Recognition of NEDD8 by a helical minibinder

A tyrosine stood in the middle of the binding site on the ubiquitin-like protein NEDD8, offering a ring for packing and a hydroxyl group for hydrogen bonding. An 82-residue helical minibinder was varied against this site. All structures and binding outcomes described here came from computational prediction, and none was measured.

Target sequence: MLIKVKTLTGKEIELDIEPNDKVERIKEKVEEKEGIPPPQQRLIFAGKQMNDDKTATDYKVTHHSFIYLQGKAPNSR

Starting binder: SLEEYRLLEVAHGLQAIAFIIKDDDPVAARRLERVADNIEDGIATRGDKQEAIDVLRDVARNFPQLAALARQIIRVARKLPQ

Backbone model:
């Protein structure tokens, strides 16, 4: 399914994911497009930070969802 | 529909900003969450749209890292019907 990942600068990335993809896998796909290593990514959906060991289905992500990416340098929020 | 897509973009954006700012400005975060909840429940009013815009302007001023995102959400919100 196609989802939108938006950065805090307003940049929009489209990803093709499977509903059973773990958040860790989604972060790998974000790294391919943005170059941010997964440990430095925070993915926010529906007011919650997404945990690596959960799936897109666990957060009720759908094909119209907007996931927000907060990427950061070490030691900053 | 295009309107439904814009509503989701606004609701999800408000929720994300609320999460990011909640420790620094919990009042603004709750205001954004309330509007997002009303959008998702299909009961948001013209006053809810204006409240979100007003809070997002404050967020852009007070949280420079979020300024671009906040302004983008404002632009989408202005395209919503009443």
């Amino acid at each position: 399914m196609l989802i939108k990942v938006k950065t805090l600068t307003g940049k929009e990335i489209e990803l093709d994911i499977e509903p059973n993809d773990k958040v860790e896998r989604i972060k790998e796909k974000v790294e391919e497009k943005e170059g941010i290593p997964p440990p430095q990514q925070r993915l926010i959906f529906a007011g919650k930070q997404m945990n690596d060991d959960k799936t897109a289905t666990d957060y009720k992500v759908t094909h119209h969802s907007f996931i927000y990416l907060q990427g950061k340098a070490p030691n900053s929020r | 529909s295009l309107e439904e897509y814009r509503l989701l973009e606004v609701a999800h954006g408000l929720q994300a900003i609320a999460f990011i700012i909640k420790d620094d400005d919990p009042v603004a975060a709750r205001r954004l969450e309330r509007v997002a909840d009303n959008i998702e429940d299909g009961i948001a009013t013209r006053g809810d749209k204006q409240e979100a815009i007003d809070v997002l302007r404050d967020v852009a001023r007070n949280f420079p890292q979020l300024a671009a995102l906040a302004r983008q959400i404002i632009r989408v919100a202005r395209k919503l019907p009443q």

That tyrosine, target Tyr68, lay between the target's aliphatic Leu8 and Ile44 and its aromatic Phe45 and Phe66. The binder's first helix crossed this surface, while its fourth met target Lys6 and the nearby loop from Leu8 to Gly10. Each mutant was made from the template, meaning the best binder so far, initially the starting design.

Mutant 1, glutamate 9 to alanine with isoleucine 20 to tyrosine, was predicted to weaken binding. Binder Glu9 had formed a salt bridge with target Lys6, and Ile20 had rested against target Leu8 and Ile44. The mutant could not be placed reliably, so the lost charge and the bulkier ring both remained possible causes.

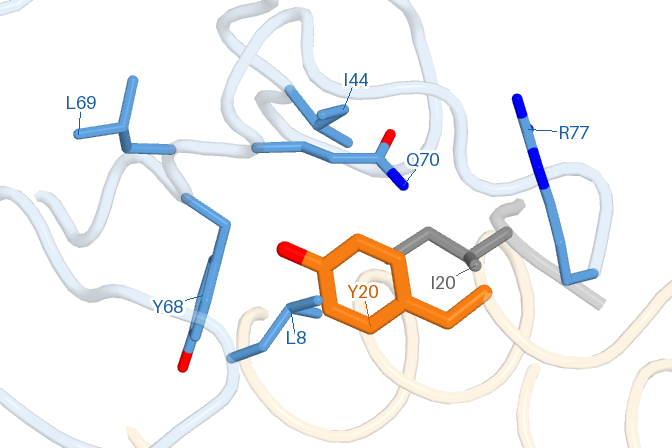
Isoleucine 20 to tyrosine near target Leu8 and Ile44, with the old side chain gray, the new one orange and target residues blue. Each close-up shows one of several predicted models, with close polar atoms joined by dashes; some don't hold up in repeat predictions, and the text doesn't count them.

Mutant 2, tyrosine 5 to glutamine with histidine 12 to glutamine, was favored by the calculation and became the template. Binder position 5 shifted its contact from target Phe66 to His64. Binder Gln12 gave up the histidine's packing against target Ser65 and Phe66, but still met Phe45 and hydrogen bonded to the Phe66 backbone. A flexible amide may have suited that backbone, although either substitution could have supplied the gain.

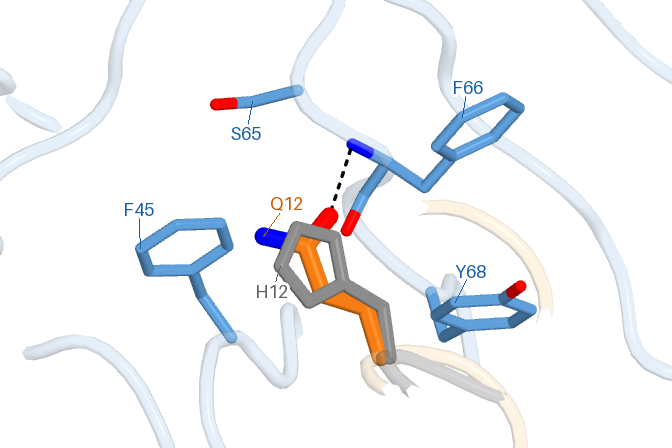
Histidine 12 to glutamine beside target Phe45, Ser65 and Phe66.

In mutant 3, glutamine 72 to tyrosine was predicted to be harmful. Both side chains hydrogen bonded to target Lys6, but only glutamine also lay against target Gly10 and bonded to its backbone. The amide, both donor and acceptor, apparently bridged these partners as the rigid phenol could not.

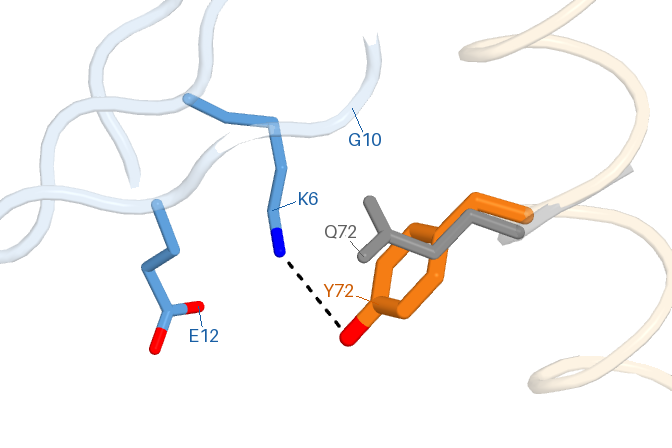
Glutamine 72 to tyrosine beside target Lys6 and Gly10.

Mutant 4 combined glutamine 5 to leucine, glutamate 9 to proline, glutamine 12 to arginine and glutamine 72 to glutamate, and the calculation disfavored it. Binder Glu72 took over the salt bridge to target Lys6, but the bonds to the target backbone at Gly10 and Phe66 vanished, as did position 5's contact with target His64. Proline may also have strained the first helix.

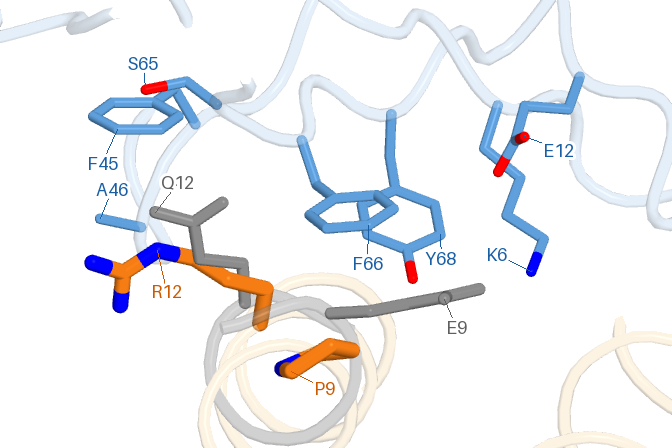
Glutamine 12 to arginine and glutamate 9 to proline near target Lys6, Phe45 and Phe66.

Glutamine 15 to asparagine and glutamine 65 to histidine, in mutant 5, were predicted to weaken binding greatly. Binder Gln15 had leaned on target Ala46, which the shorter asparagine scarcely reached, and other first-helix contacts with target Phe45, Phe66 and Tyr68 fell away. Position 65 only grazed target Leu8 in either form, making the shortening the likelier cause.

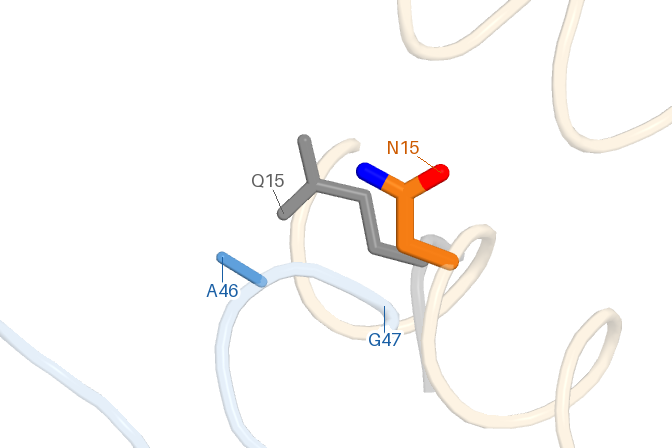
Glutamine 15 to asparagine beside target Ala46 and Gly47.

Mutant 6 carried glutamine 12 to phenylalanine, valine 55 to isoleucine, leucine 66 to lysine and glutamine 72 to aspartate, and was strongly disfavored by the calculation. Binder Phe12 met target Phe45 and Ala46, but its ring could not hydrogen bond to the backbone. Binder Asp72 lost the bonds to target Lys6 and Gly10, and binder Lys66 hardly reached target Leu8.

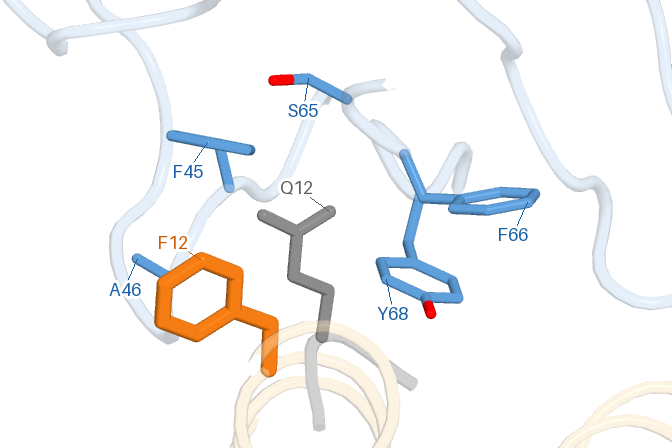
Glutamine 12 to phenylalanine near target Phe45, Ala46 and Phe66.

For mutant 7, leucine 8 to phenylalanine with glutamate 9 to lysine, much weaker binding was predicted. Both original residues had contacted target Phe66. No dependable arrangement emerged, but replacing the partner of target Lys6 with another positive charge plausibly turned attraction into repulsion.

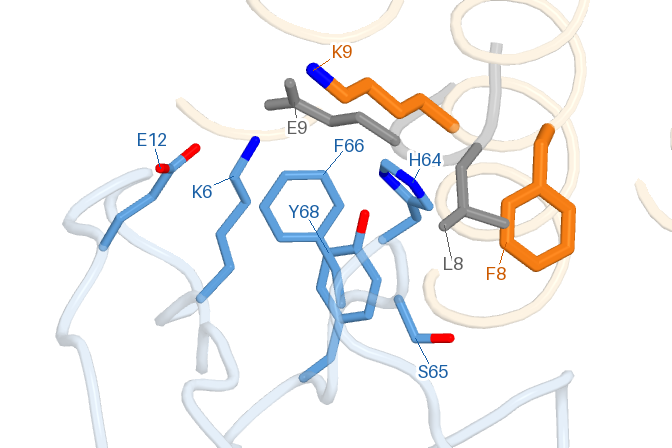
Glutamate 9 to lysine and leucine 8 to phenylalanine near target Lys6 and Phe66.

Mutant 8, leucine 8 to serine with glutamate 9 to tryptophan, was predicted to be very harmful. Its placement was uncertain, though serine offered target Phe66 less nonpolar surface and tryptophan offered target Lys6 no negative charge.

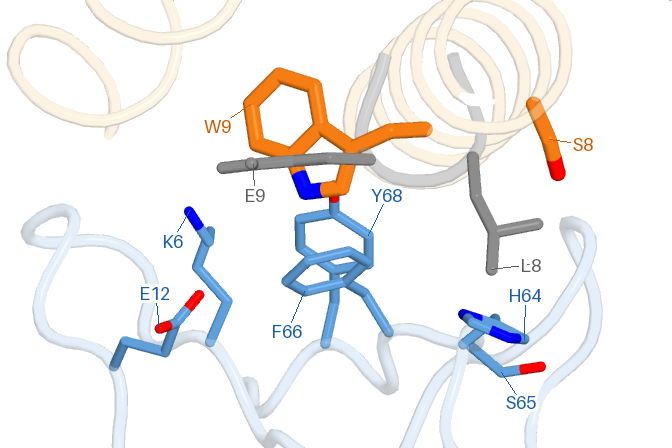
Glutamate 9 to tryptophan and leucine 8 to serine near target Lys6 and Phe66.

Mutant 9 changed glutamate 9 to aspartate, glutamine 15 to glutamate, alanine 16 to glycine and isoleucine 20 to arginine. The calculation strongly disfavored it and settled on no clear complex. Glycine removed the methyl group that had touched target Tyr68, and arginine put a charge where isoleucine had met target Ile44; either might have contributed.

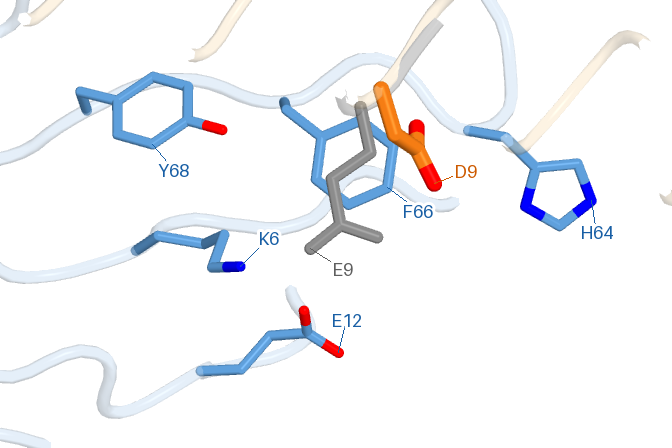
Glutamate 9 to aspartate, overlaid on the template's pose, near target Lys6 and Phe66.

Leucine 69 to asparagine, alone in mutant 10, was predicted to weaken binding. The amide bonded to the target backbone at Thr7, Leu8 and Gly10 and stayed against Tyr68, but the packing against target Leu8 was lost, along with some contacts elsewhere. The new hydrogen bonds seemingly did not repay those losses in this template.

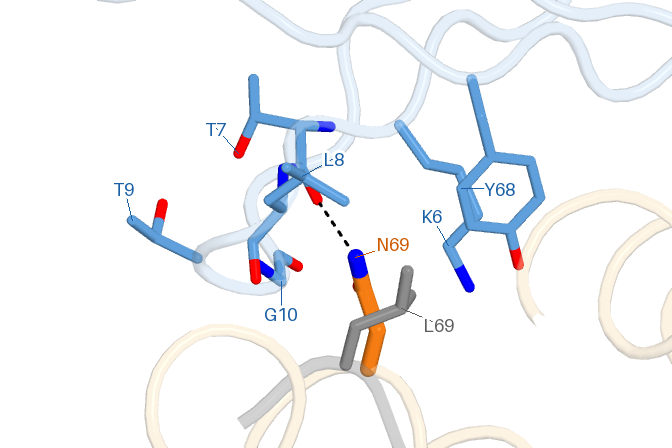
Leucine 69 to asparagine near target Thr7, Leu8, Gly10 and Tyr68.

Mutant 11 joined leucine 8 to tyrosine, alanine 16 to glutamate, glutamine 65 to alanine and alanine 68 to glutamine, a set predicted to be very harmful. Binder Ala16 and Ala68 had sat against target Tyr68 and Thr9, respectively. Longer polar side chains may have fitted poorly there, but no trustworthy structure was obtained.

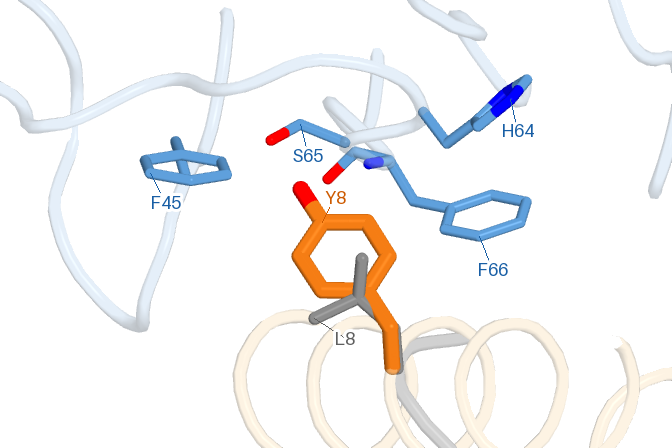
Leucine 8 to tyrosine, overlaid on the template's pose, near target His64 and Phe66.

Mutant 12, phenylalanine 19 to asparagine with leucine 69 to valine, was heavily disfavored by the calculation. Binder Phe19 had covered target Ile44, Gly47 and Gln49, while binder Leu69 had met target Leu8 and Tyr68. Shrinking both probably removed too much nonpolar surface, although the mutant's position was unresolved.

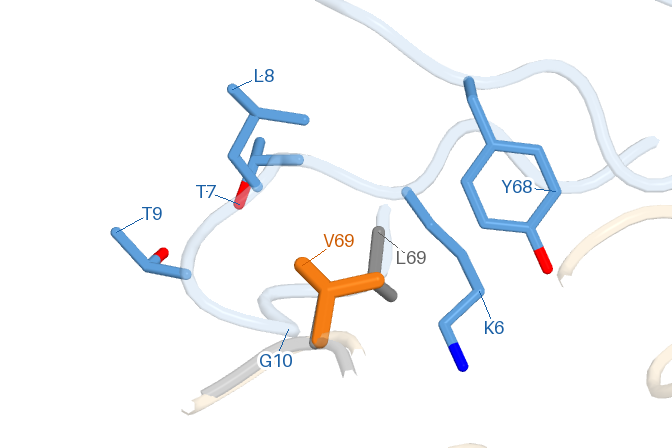
Leucine 69 to valine, overlaid on the template's pose, near target Leu8 and Tyr68.

In mutant 13, glutamine 5 to tyrosine, isoleucine 43 to threonine, valine 59 to isoleucine and glutamine 72 to phenylalanine were together predicted to be harmful. Binder Tyr5 touched target His64 and Phe66, but binder Phe72 merely lay against target Lys6, without glutamine's hydrogen bonds. This echoed the loss at target Gly10 in mutant 3. Positions 43 and 59 made no lasting target contact.

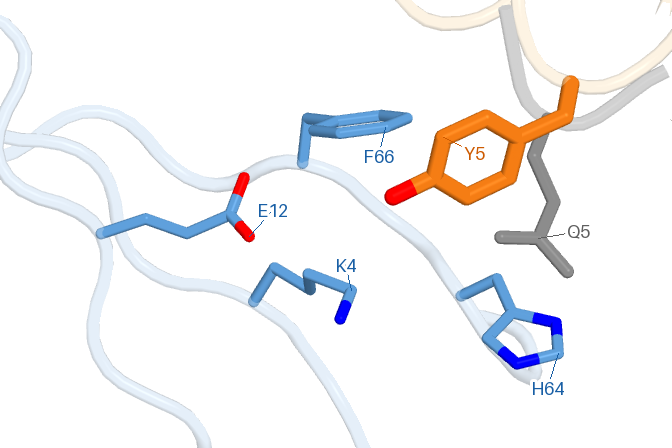
Glutamine 5 to tyrosine beside target His64 and Phe66.

Mutant 14 brought together isoleucine 20 to methionine, isoleucine 43 to threonine, alanine 44 to phenylalanine and leucine 69 to asparagine. It was predicted to strengthen binding and became the template. Binder Met20 kept isoleucine's contacts with target Ile44 and Gln70 and also reached Tyr68. Binder Asn69 bonded to the backbone of target Thr7 and lay against Tyr68. Since that asparagine had been disfavored alone, its companions presumably offset it or altered its fit. The flexible methionine was the visible candidate, but binder loop residues 43 and 44, without steady target contacts, could have acted indirectly.

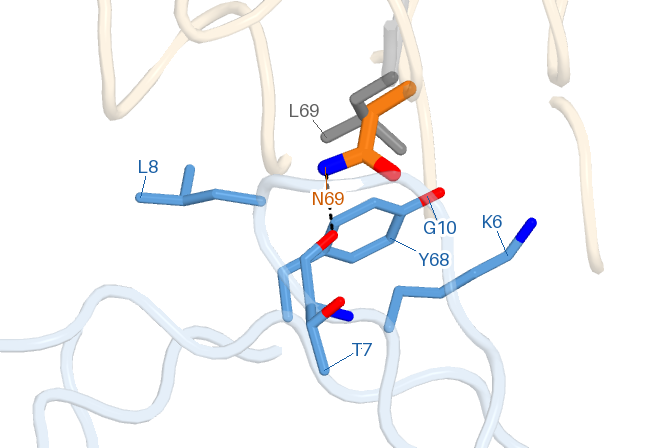
Leucine 69 to asparagine near target Thr7, Leu8 and Tyr68.

Mutant 15, isoleucine 21 to valine, was predicted to be harmless, with no real gain, and was not carried forward. Neither side chain engaged the target consistently.

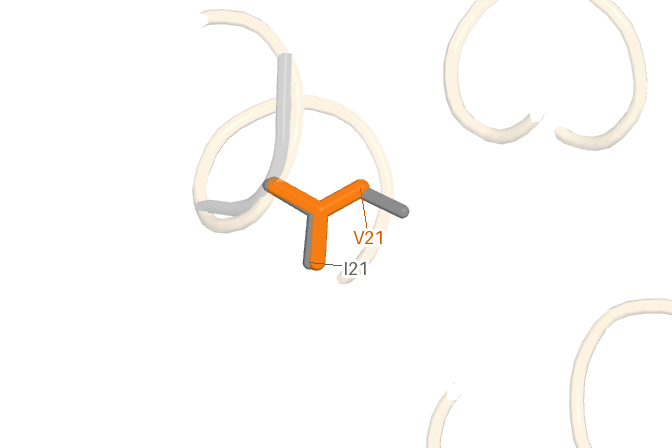
Isoleucine 21 to valine, with no target residue near enough to be drawn.

Mutant 16 comprised phenylalanine 19 to arginine, methionine 20 to serine, glutamine 65 to glutamate and leucine 66 to phenylalanine, and was predicted to weaken binding sharply. The complex was poorly defined, perhaps because both binder residues that had covered target Ile44 were now polar.

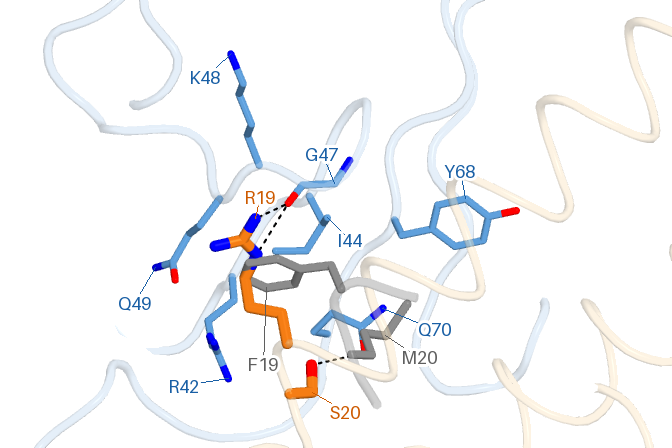
Phenylalanine 19 to arginine and methionine 20 to serine near target Ile44, Gln49 and Gln70.

Alanine 68 to valine, in mutant 17, was predicted to be helpful and entered the template. Alanine had rested on target Thr9, whereas valine only brushed target Leu8, Thr9 and Gly10. The contacts did not explain the gain.

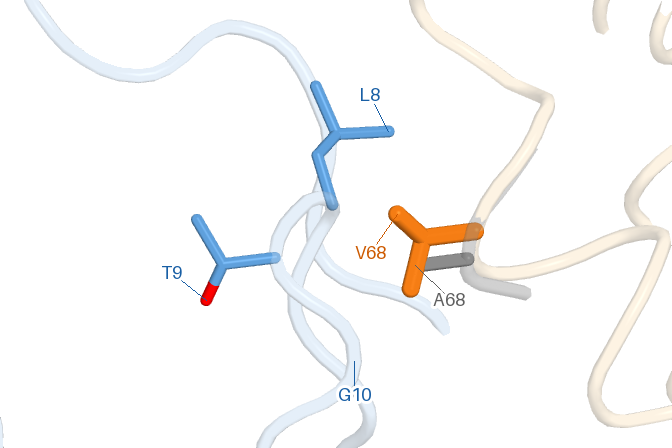
Alanine 68 to valine beside target Leu8, Thr9 and Gly10.

Mutant 18, with glutamate 9 to valine, phenylalanine 19 to tryptophan, glutamine 72 to leucine and isoleucine 73 to valine, was strongly disfavored by the calculation. Both polar partners of target Lys6 were gone, and the larger ring may have crowded target Ile44, though no reliable structure showed this.

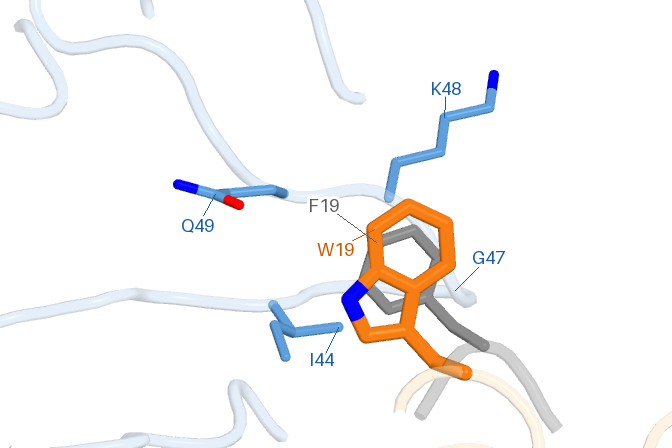
Phenylalanine 19 to tryptophan near target Ile44, Gly47, Lys48 and Gln49.

The best design was mutant 17, which the calculation favored far above the start and modelled with a confident interface. It had acquired Gln5, Gln12, Met20, Thr43, Phe44, Val68 and Asn69.

Final binder: SLEEQRLLEVAQGLQAIAFMIKDDDPVAARRLERVADNIEDGTFTRGDKQEAIDVLRDVARNFPQLAVNARQIIRVARKLPQ

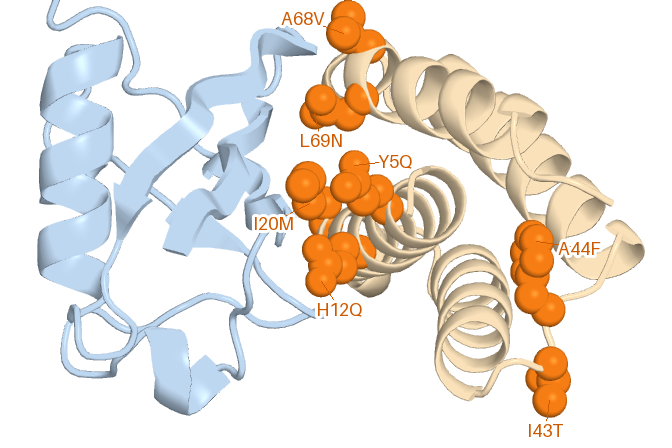
The final complex, with the target pale blue, the binder pale orange and side chains that differ from the start as orange spheres.

The predictions favored a binder that covered the target's nonpolar center and hydrogen bonded to the exposed backbone around it. Binder Phe19 and Met20 supplied hydrophobic cover for target Ile44, while the small Ala16, with Met20 and Asn69, lay against target Tyr68. Binder glutamines at 12 and 72 reached the target backbone at Phe66 and Gly10, and a glutamine at 15 reached target Ala46. Target Lys6 was met by the binder's acidic Glu9 and by Gln72. Single substitutions supported glutamine over tyrosine at 72 and valine over alanine at 68, whereas asparagine at 69 was favored only in combination.

The predictions argued against giving up backbone hydrogen bonds for rings or charges at binder positions 12 and 72, replacing Glu9, Ala16 or Phe19, shortening Gln15, and setting polar side chains over target Ile44. Most of these warnings rested on mutants with several substitutions, so they were firmer for the combinations than for any one position.